The target is an HPr family phosphocarrier protein from an Oscillospiraceae bacterium.

Target sequence: MICNNKYLYKIELVTAADVLEFVRIATKCGYPVTLVNGNRRLNAKSILGVSMARAAWDEMYVETDFNCYFEFEKFIR

Starting nanobody, numbered sequentially along the chain: QVQLVETGGGSVQAGDSLTLSCAASERISNVYLIGWYRQVPGKEREPVAALLLEIDFPNYADSVEGRFTISRDNAKNTMYLRMSSLKPEDTAVYYCAAYLQSRRGEKKKYWGQGTQVTVSS

Predicted complex (target, then binder):
Amino acid sequence: MICNNKYLYKIELVTAADVLEFVRIATKCGYPVTLVNGNRRLNAKSILGVSMARAAWDEMYVETDFNCYFEFEKFIR
Amino acid sequence: QVQLVETGGGSVQAGDSLTLSCAASERISNVYLIGWYRQVPGKEREPVAALLLEIDFPNYADSVEGRFTISRDNAKNTMYLRMSSLKPEDTAVYYCAAYLQSRRGEKKKYWGQGTQVTVSS
């Protein structure tokens, strides 16, 4: 889904290993990668932040300025 | 039902070490993440350290990386935050947290009441 030239995909991080892999992928991106839940936003390149979001949030979306579908495809739901 | 109790806080000098403990009132079998947060008056609680229990993986805020160590003793139902090379900027109330998920997927979070750490220059 695109909103205001942003790409937004709903994702699920089921396991702790998913957290590590997600952050690894996000860190290799040359652009900002943000995890979003309503008004809550955090840097997807922060392993601590993503760990806490997985624990605390009931759903989450990855938001980027560039289409990142293929990079995060294994997590997109 | 589960209670978390933090201990080990206090006043220390810059450069000192301090270990915080967080004891659970009973064994918690379905915890998937334990963490430490801290809060400075007038600011929101911020995460400091987390332990991903599934894979025993610790991770830390940039500001404490290399100085703090999170760990757990299953036999004592206790988790720890070992803090070394303390700085005045580390002054805060520290809270432990445990995140659980029921078999039906319901997420629950337990907080301790907090322990004060004060670091003087």

Every structure and binding outcome here comes from a computer prediction, and none has been measured.

What happens when the binder's CDR2 takes the swap Leu52Glu?

Result: A predicted loss. Glutamate keeps leucine's contact with target Ala16, adding a hydrogen bond to Ser51 and a salt bridge to Arg54, while binder Pro47 loses touch with target Met52. The new bonds may not repay the cost of partly burying a charge.

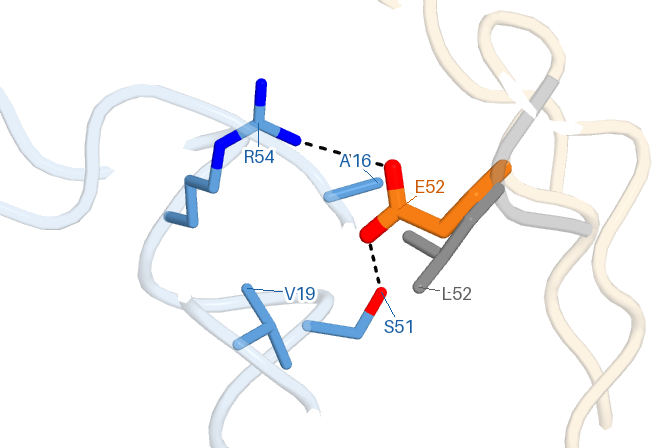
Leu52Glu beside target Ala16, Val19, Ser51 and Arg54, with the old side chain gray, the new one orange and target residues blue. Only one of the repeated predictions is pictured each time, with dashes for its possible hydrogen bonds; a bond that most other predictions lack is treated as absent in the text.

How does Tyr99Met, in the binder's CDR3, fare?

Result: It is predicted to destabilize the complex severely. Tyrosine lies against target Ala55 and Ala56, whereas methionine reaches only Ala55. A flexible chain probably covers these small residues less well than a flat ring.

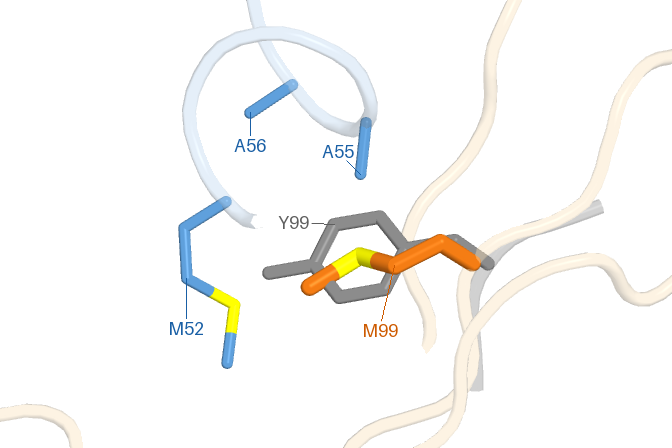
Tyr99Met with target Met52, Ala55 and Ala56.

What about Leu52Met in the binder?

Result: This design is superior by the score and becomes the running best. Leucine touched only target Ala16, but methionine also reaches Val19, Leu20 and Ser51. Its longer, pliable chain seems to fill a largely nonpolar space between the target's helices.

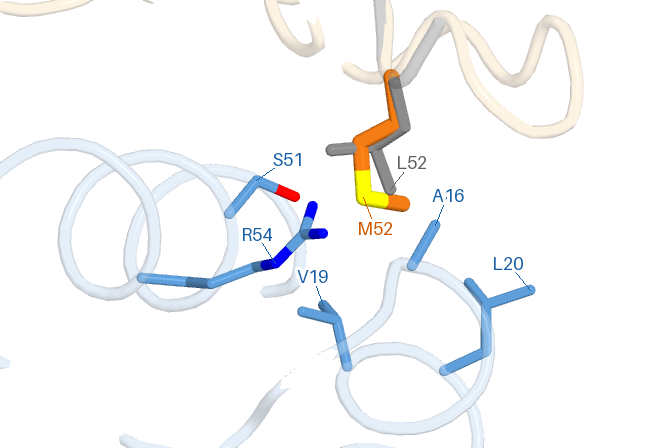
Leu52Met with target Ala16, Val19, Leu20, Ser51 and Arg54.

With Leu52Met carried forward, what does Leu33Pro do in the binder's CDR1?

Result: A large predicted loss. Leucine rested on target Ser51, Met52 and Ala55, and with proline the complex cannot be placed reliably. Proline has less reach and restricts the backbone, either of which could be responsible.

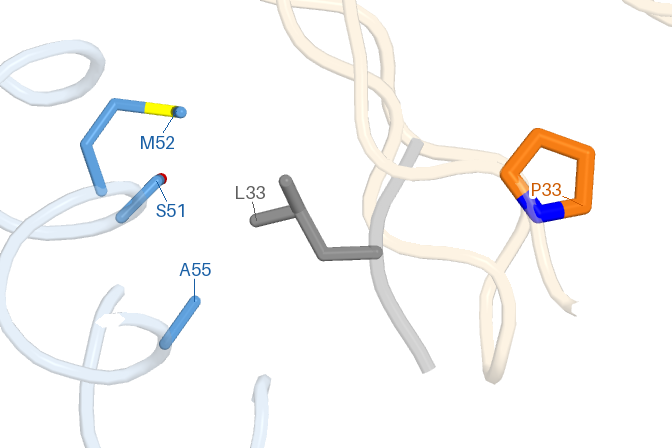
Leu33Pro, laid onto the earlier design's pose, with target Ser51, Met52 and Ala55.

What follows from Tyr99Lys in the binder?

Result: The design is far inferior by the score. In the running best, the tyrosine covers target Met52, Ala55 and Ala56. Lysine yields no trustworthy binding arrangement, perhaps because it trades a ring for a flexible, charged chain over a nonpolar patch.

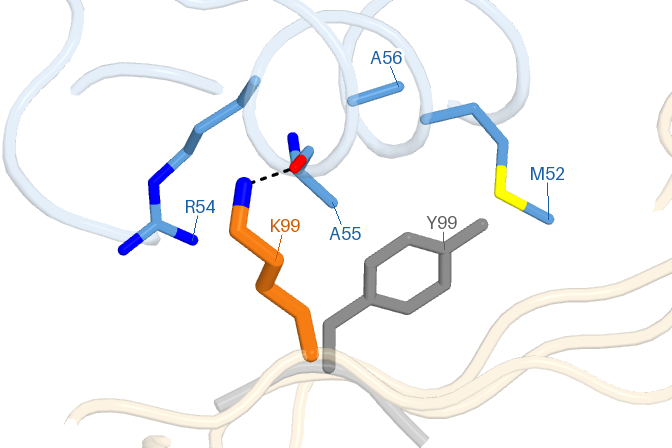
Tyr99Lys with target Met52, Arg54, Ala55 and Ala56.

How does the binder respond to Leu33Asp?

Result: The swap is predicted to impair binding. Aspartate holds on to target Ala55 but gives up Ser51 and Met52. Short and charged, it looks poorly suited to the surface that leucine covered.

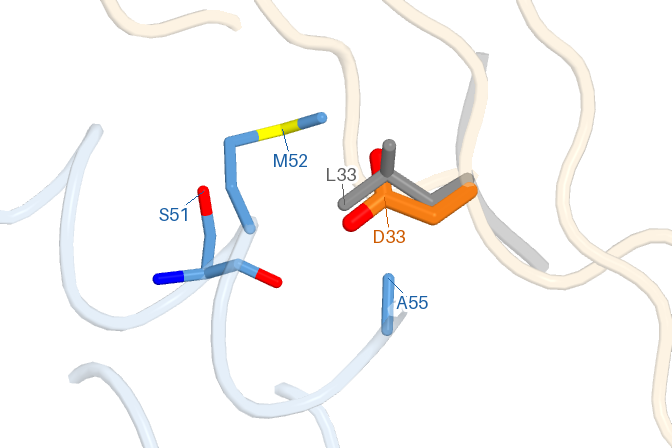
Leu33Asp with target Ser51, Met52 and Ala55.

What is the effect of Glu54Gln in the binder's CDR2?

Result: It is predicted to destabilize the complex. Glutamine still touches target Ala16 and hydrogen-bonds to its backbone, but the salt bridge to Arg54 disappears. Since the two side chains are so alike in shape, the charge is probably what matters.

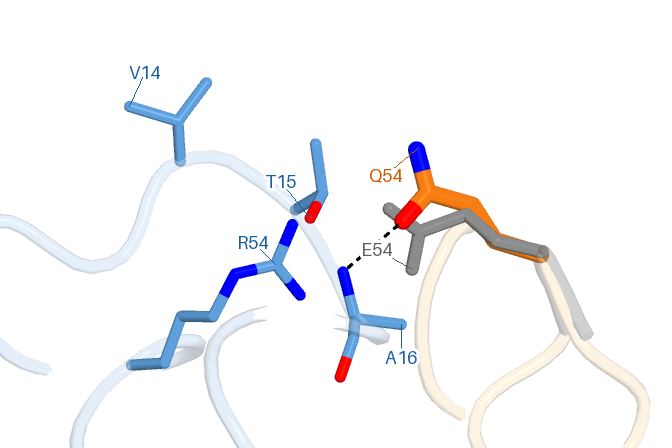
Glu54Gln with target Val14, Thr15, Ala16 and Arg54.

And Asn59Glu, further along the binder's CDR2?

Result: Inferior by the score. Like asparagine, glutamate sits against target Ile47 and Leu48 and hydrogen-bonds to Ser51, so its own contacts do not explain the loss. Binder Leu33 slips off target Ala55, and a charge beside nonpolar residues may also be costly.

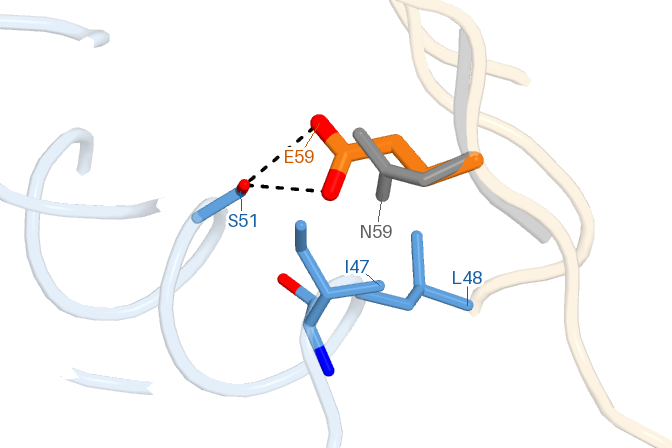
Asn59Glu with target Ile47, Leu48 and Ser51.

Where does Glu54Val leave the binder?

Result: With a large predicted loss. Valine makes no lasting contact with the target, forfeiting both the Arg54 salt bridge and the hydrogen bond and packing at Ala16. Glutamine kept the Ala16 interactions and suffered less, which suggests that they count too.

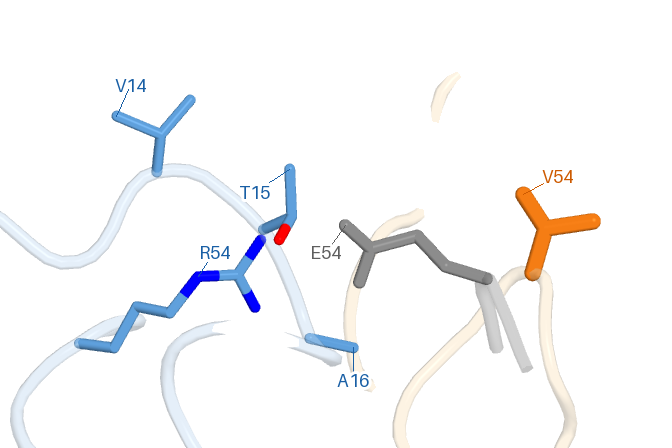
Glu54Val with target Val14, Thr15, Ala16 and Arg54.

What does the binder make of Tyr99Trp?

Result: The swap is predicted to impair binding. Tryptophan retains target Met52 and Ala55 but misses Ala56. It costs less than methionine or lysine did, so an aromatic ring seems useful, though this larger one may fit awkwardly.

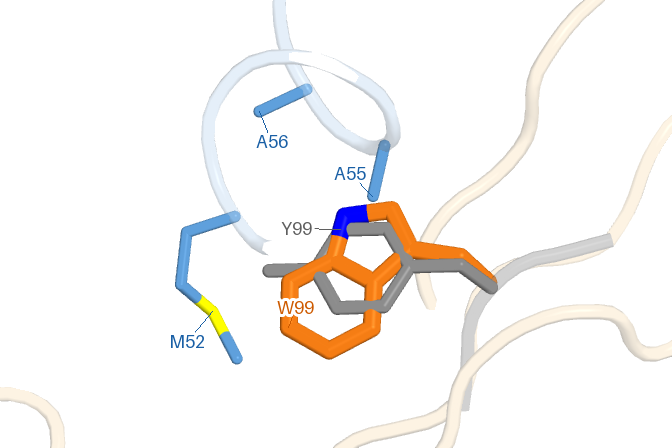
Tyr99Trp with target Met52, Ala55 and Ala56.

How does Ala50Met, in the binder's CDR2, turn out?

Result: As a predicted loss. Alanine only grazed target Leu48 and Met52, and methionine presses against both, but binder Leu33 loses its contact with target Met52. The added bulk may simply crowd out a useful neighbor.

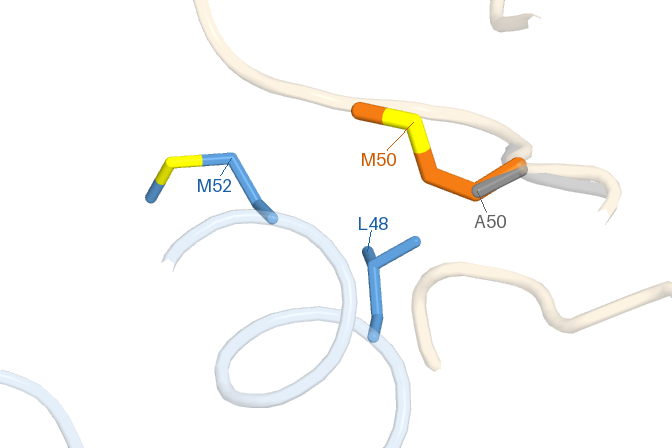
Ala50Met with target Leu48 and Met52.

What comes of Tyr99Leu in the binder?

Result: It is predicted to impair binding sharply. Leucine keeps target Ala55 and loses Met52 and Ala56, and a new contact between binder Lys107 and target Ala55 does not compensate. Being hydrophobic is apparently not enough at this position.

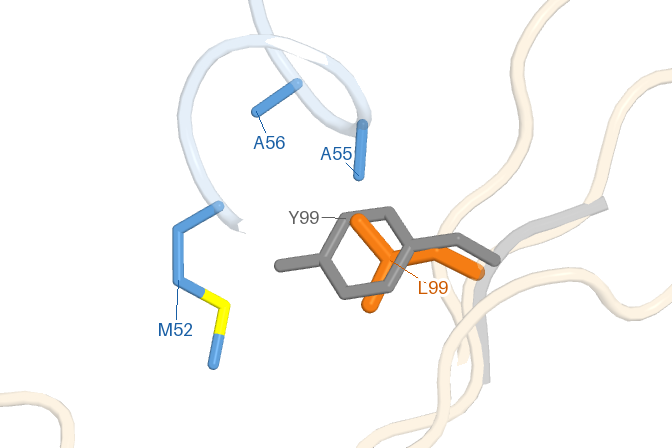
Tyr99Leu with target Met52, Ala55 and Ala56.

What if the binder's CDR2 carries Ile55Arg?

Result: This design is inferior by the score. Isoleucine lies on target Ala16 and Leu20, while arginine touches only Ala16 and forms no salt bridge. Losing the nonpolar contact with Leu20 is the likely cost.

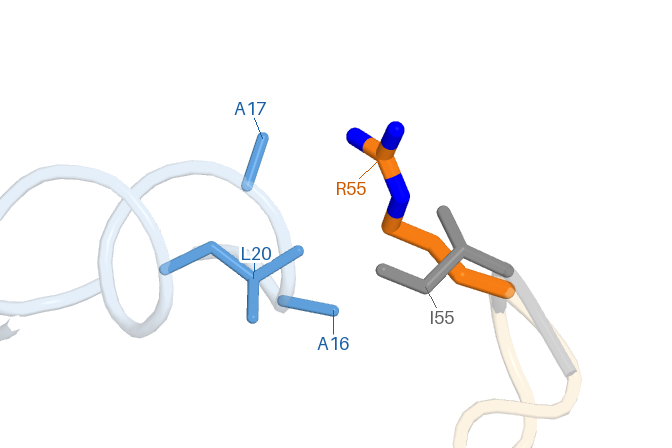
Ile55Arg with target Ala16, Ala17 and Leu20.

What does Asn59Thr do for the binder?

Result: A predicted gain, and the swap joins the running best. Threonine stays against target Ile47 and Leu48, and its hydrogen bond goes to the backbone of Leu48, where asparagine's went to Ser51. A compact, neutral side chain with both a methyl and a hydroxyl plausibly suits this spot.

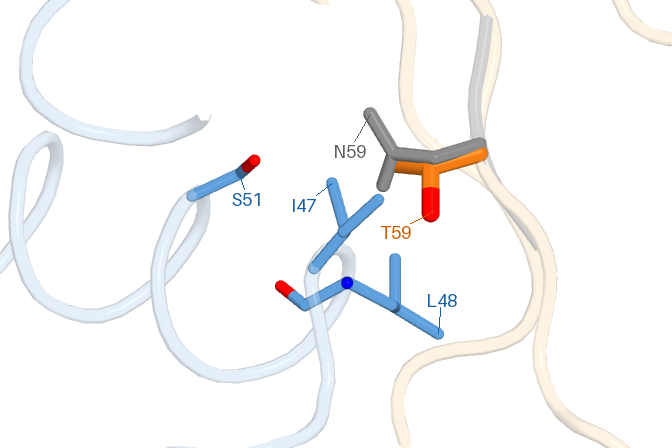
Asn59Thr with target Ile47, Leu48 and Ser51.

Next, what of Tyr32Phe in the binder's CDR1?

Result: It is predicted to stabilize the complex and is carried forward with Leu52Met and Asn59Thr. Removing the hydroxyl ends a hydrogen bond to the backbone of target Ala55, but the ring now lies against Arg54 as well as Ala55. The broader packing may be worth more than that bond.

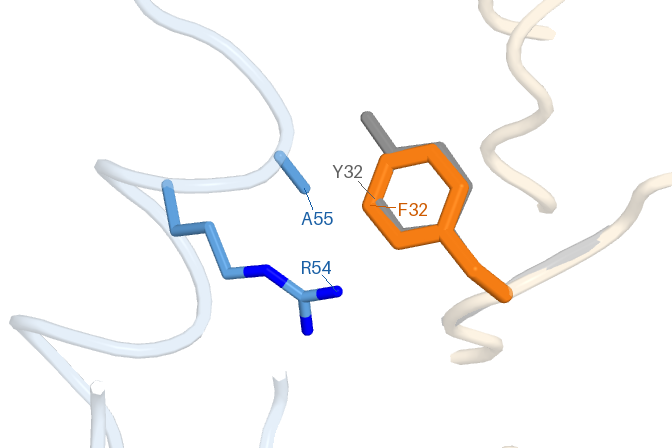
Tyr32Phe with target Arg54 and Ala55.

How does Tyr99Phe in the binder compare?

Result: The two designs are about level by the score, and tyrosine stays. In the running best it touches target Ala55 and Ala56; phenylalanine touches these and Met52. The six-membered ring appears to do the work, with little help from the hydroxyl.

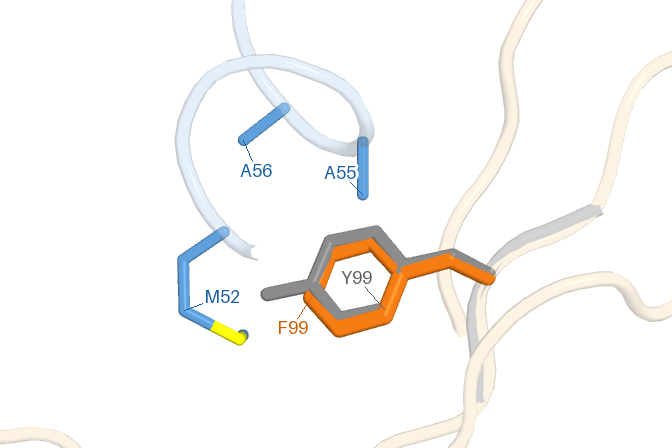
Tyr99Phe with target Met52, Ala55 and Ala56.

What happens with Ile55Tyr in the binder?

Result: A predicted loss. Tyrosine keeps target Ala16 but exchanges Leu20 for Ala17. Arginine also let go of Leu20, which strengthens the inference that this contact matters.

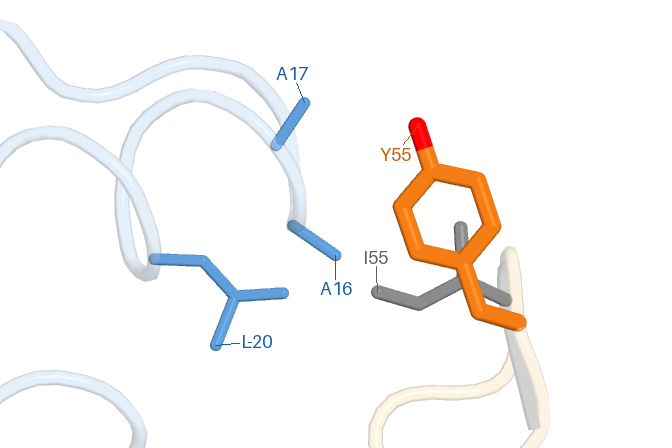
Ile55Tyr with target Ala16, Ala17 and Leu20.

What does the binder's Met52Glu bring?

Result: It is predicted to destabilize the complex. Glutamate again touches target Ala16 and bonds to Ser51 and Arg54, but methionine's packing on Val19 and Leu20 is gone. Binder Thr59 also loses its hydrogen bond to target Leu48. As before, polar bonds seem a poor substitute for nonpolar contact here.

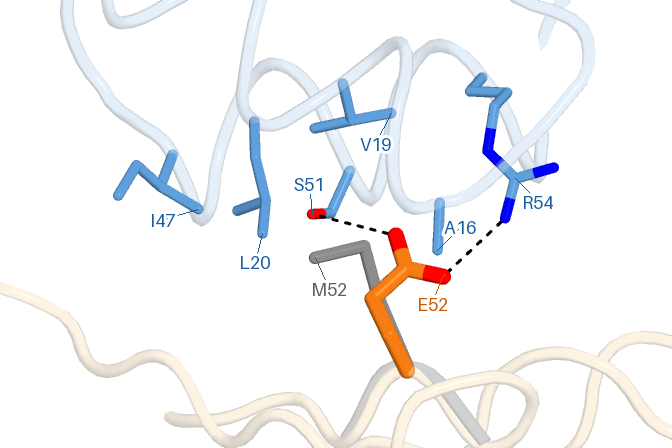
Binder Met52Glu with target Ala16, Val19, Leu20, Ile47, Ser51 and Arg54.

And how does the binder take Met52Trp?

Result: The swap is predicted to impair binding. Tryptophan contacts target Ala16, Val19, Ser51 and Arg54 and hydrogen-bonds to Ser51, but misses Leu20. Binder Leu33 leaves target Ser51, and binder Glu54 loses both its packing and its hydrogen bond at Ala16. Binder Gln101 gains a hydrogen bond to target Arg54, but binder Lys107 now sits close to that like charge. The rigid ring probably displaces its neighbors.

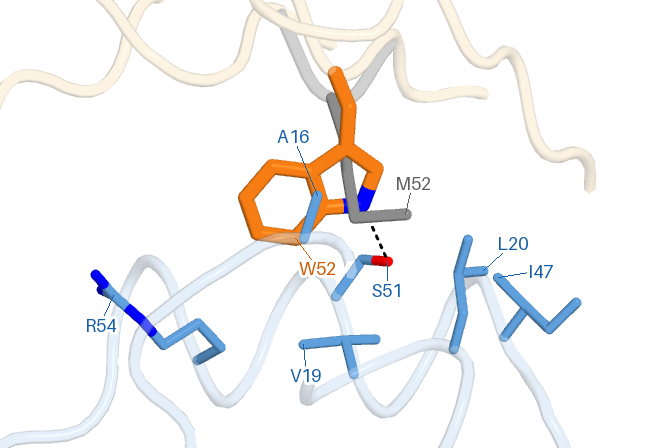
Binder Met52Trp with target Ala16, Val19, Leu20, Ile47, Ser51 and Arg54.

The best design overall carries Tyr32Phe + Leu52Met + Asn59Thr. It is far superior to the starting nanobody by the score, and its interface is predicted with confidence.

Final sequence: QVQLVETGGGSVQAGDSLTLSCAASERISNVFLIGWYRQVPGKEREPVAALMLEIDFPTYADSVEGRFTISRDNAKNTMYLRMSSLKPEDTAVYYCAAYLQSRRGEKKKYWGQGTQVTVSS

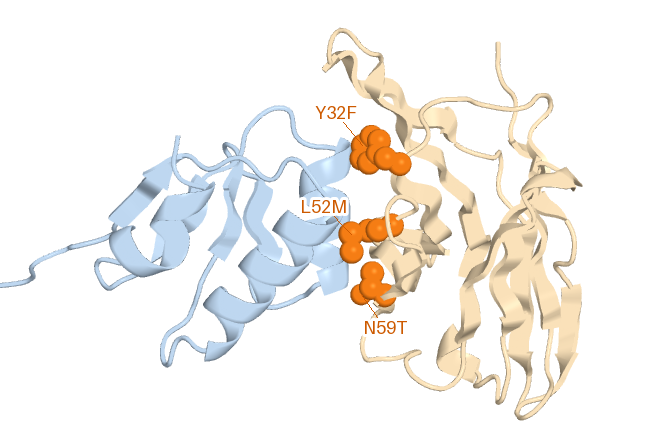
The final complex, with the target pale blue, the binder pale orange and the side chains that differ from the start as orange spheres.

What, then, does this target want? The predictions favor close nonpolar cover of its helices. Around target Ala16, Val19 and Leu20, that means a flexible methionine at binder position 52 and isoleucine at 55. Over target Ser51 through Ala56, it means leucine at binder position 33, phenylalanine at 32, and tyrosine or phenylalanine at 99. Binder Tyr37, Pro47 and Phe57 extend the cover across target Leu20, Ile47, Leu48 and Met52, though they were never varied.

The favored polar contacts are specific. Binder Glu54 pairs with target Arg54 and bonds to the Ala16 backbone, and a small, neutral threonine at binder position 59 bonds to the target's Leu48 backbone. Binder Lys107, also never varied, bonds to the backbone of target Arg54 and Trp57.

In the binder, the predictions argue against the charged residues tried at 33, 52, 55, 59 and 99, against proline at 33, and against removing the charge at 54 or the ring at 99. They also disfavor oversized side chains at 50, 52, 55 and 99, where any new contacts came at the expense of existing ones.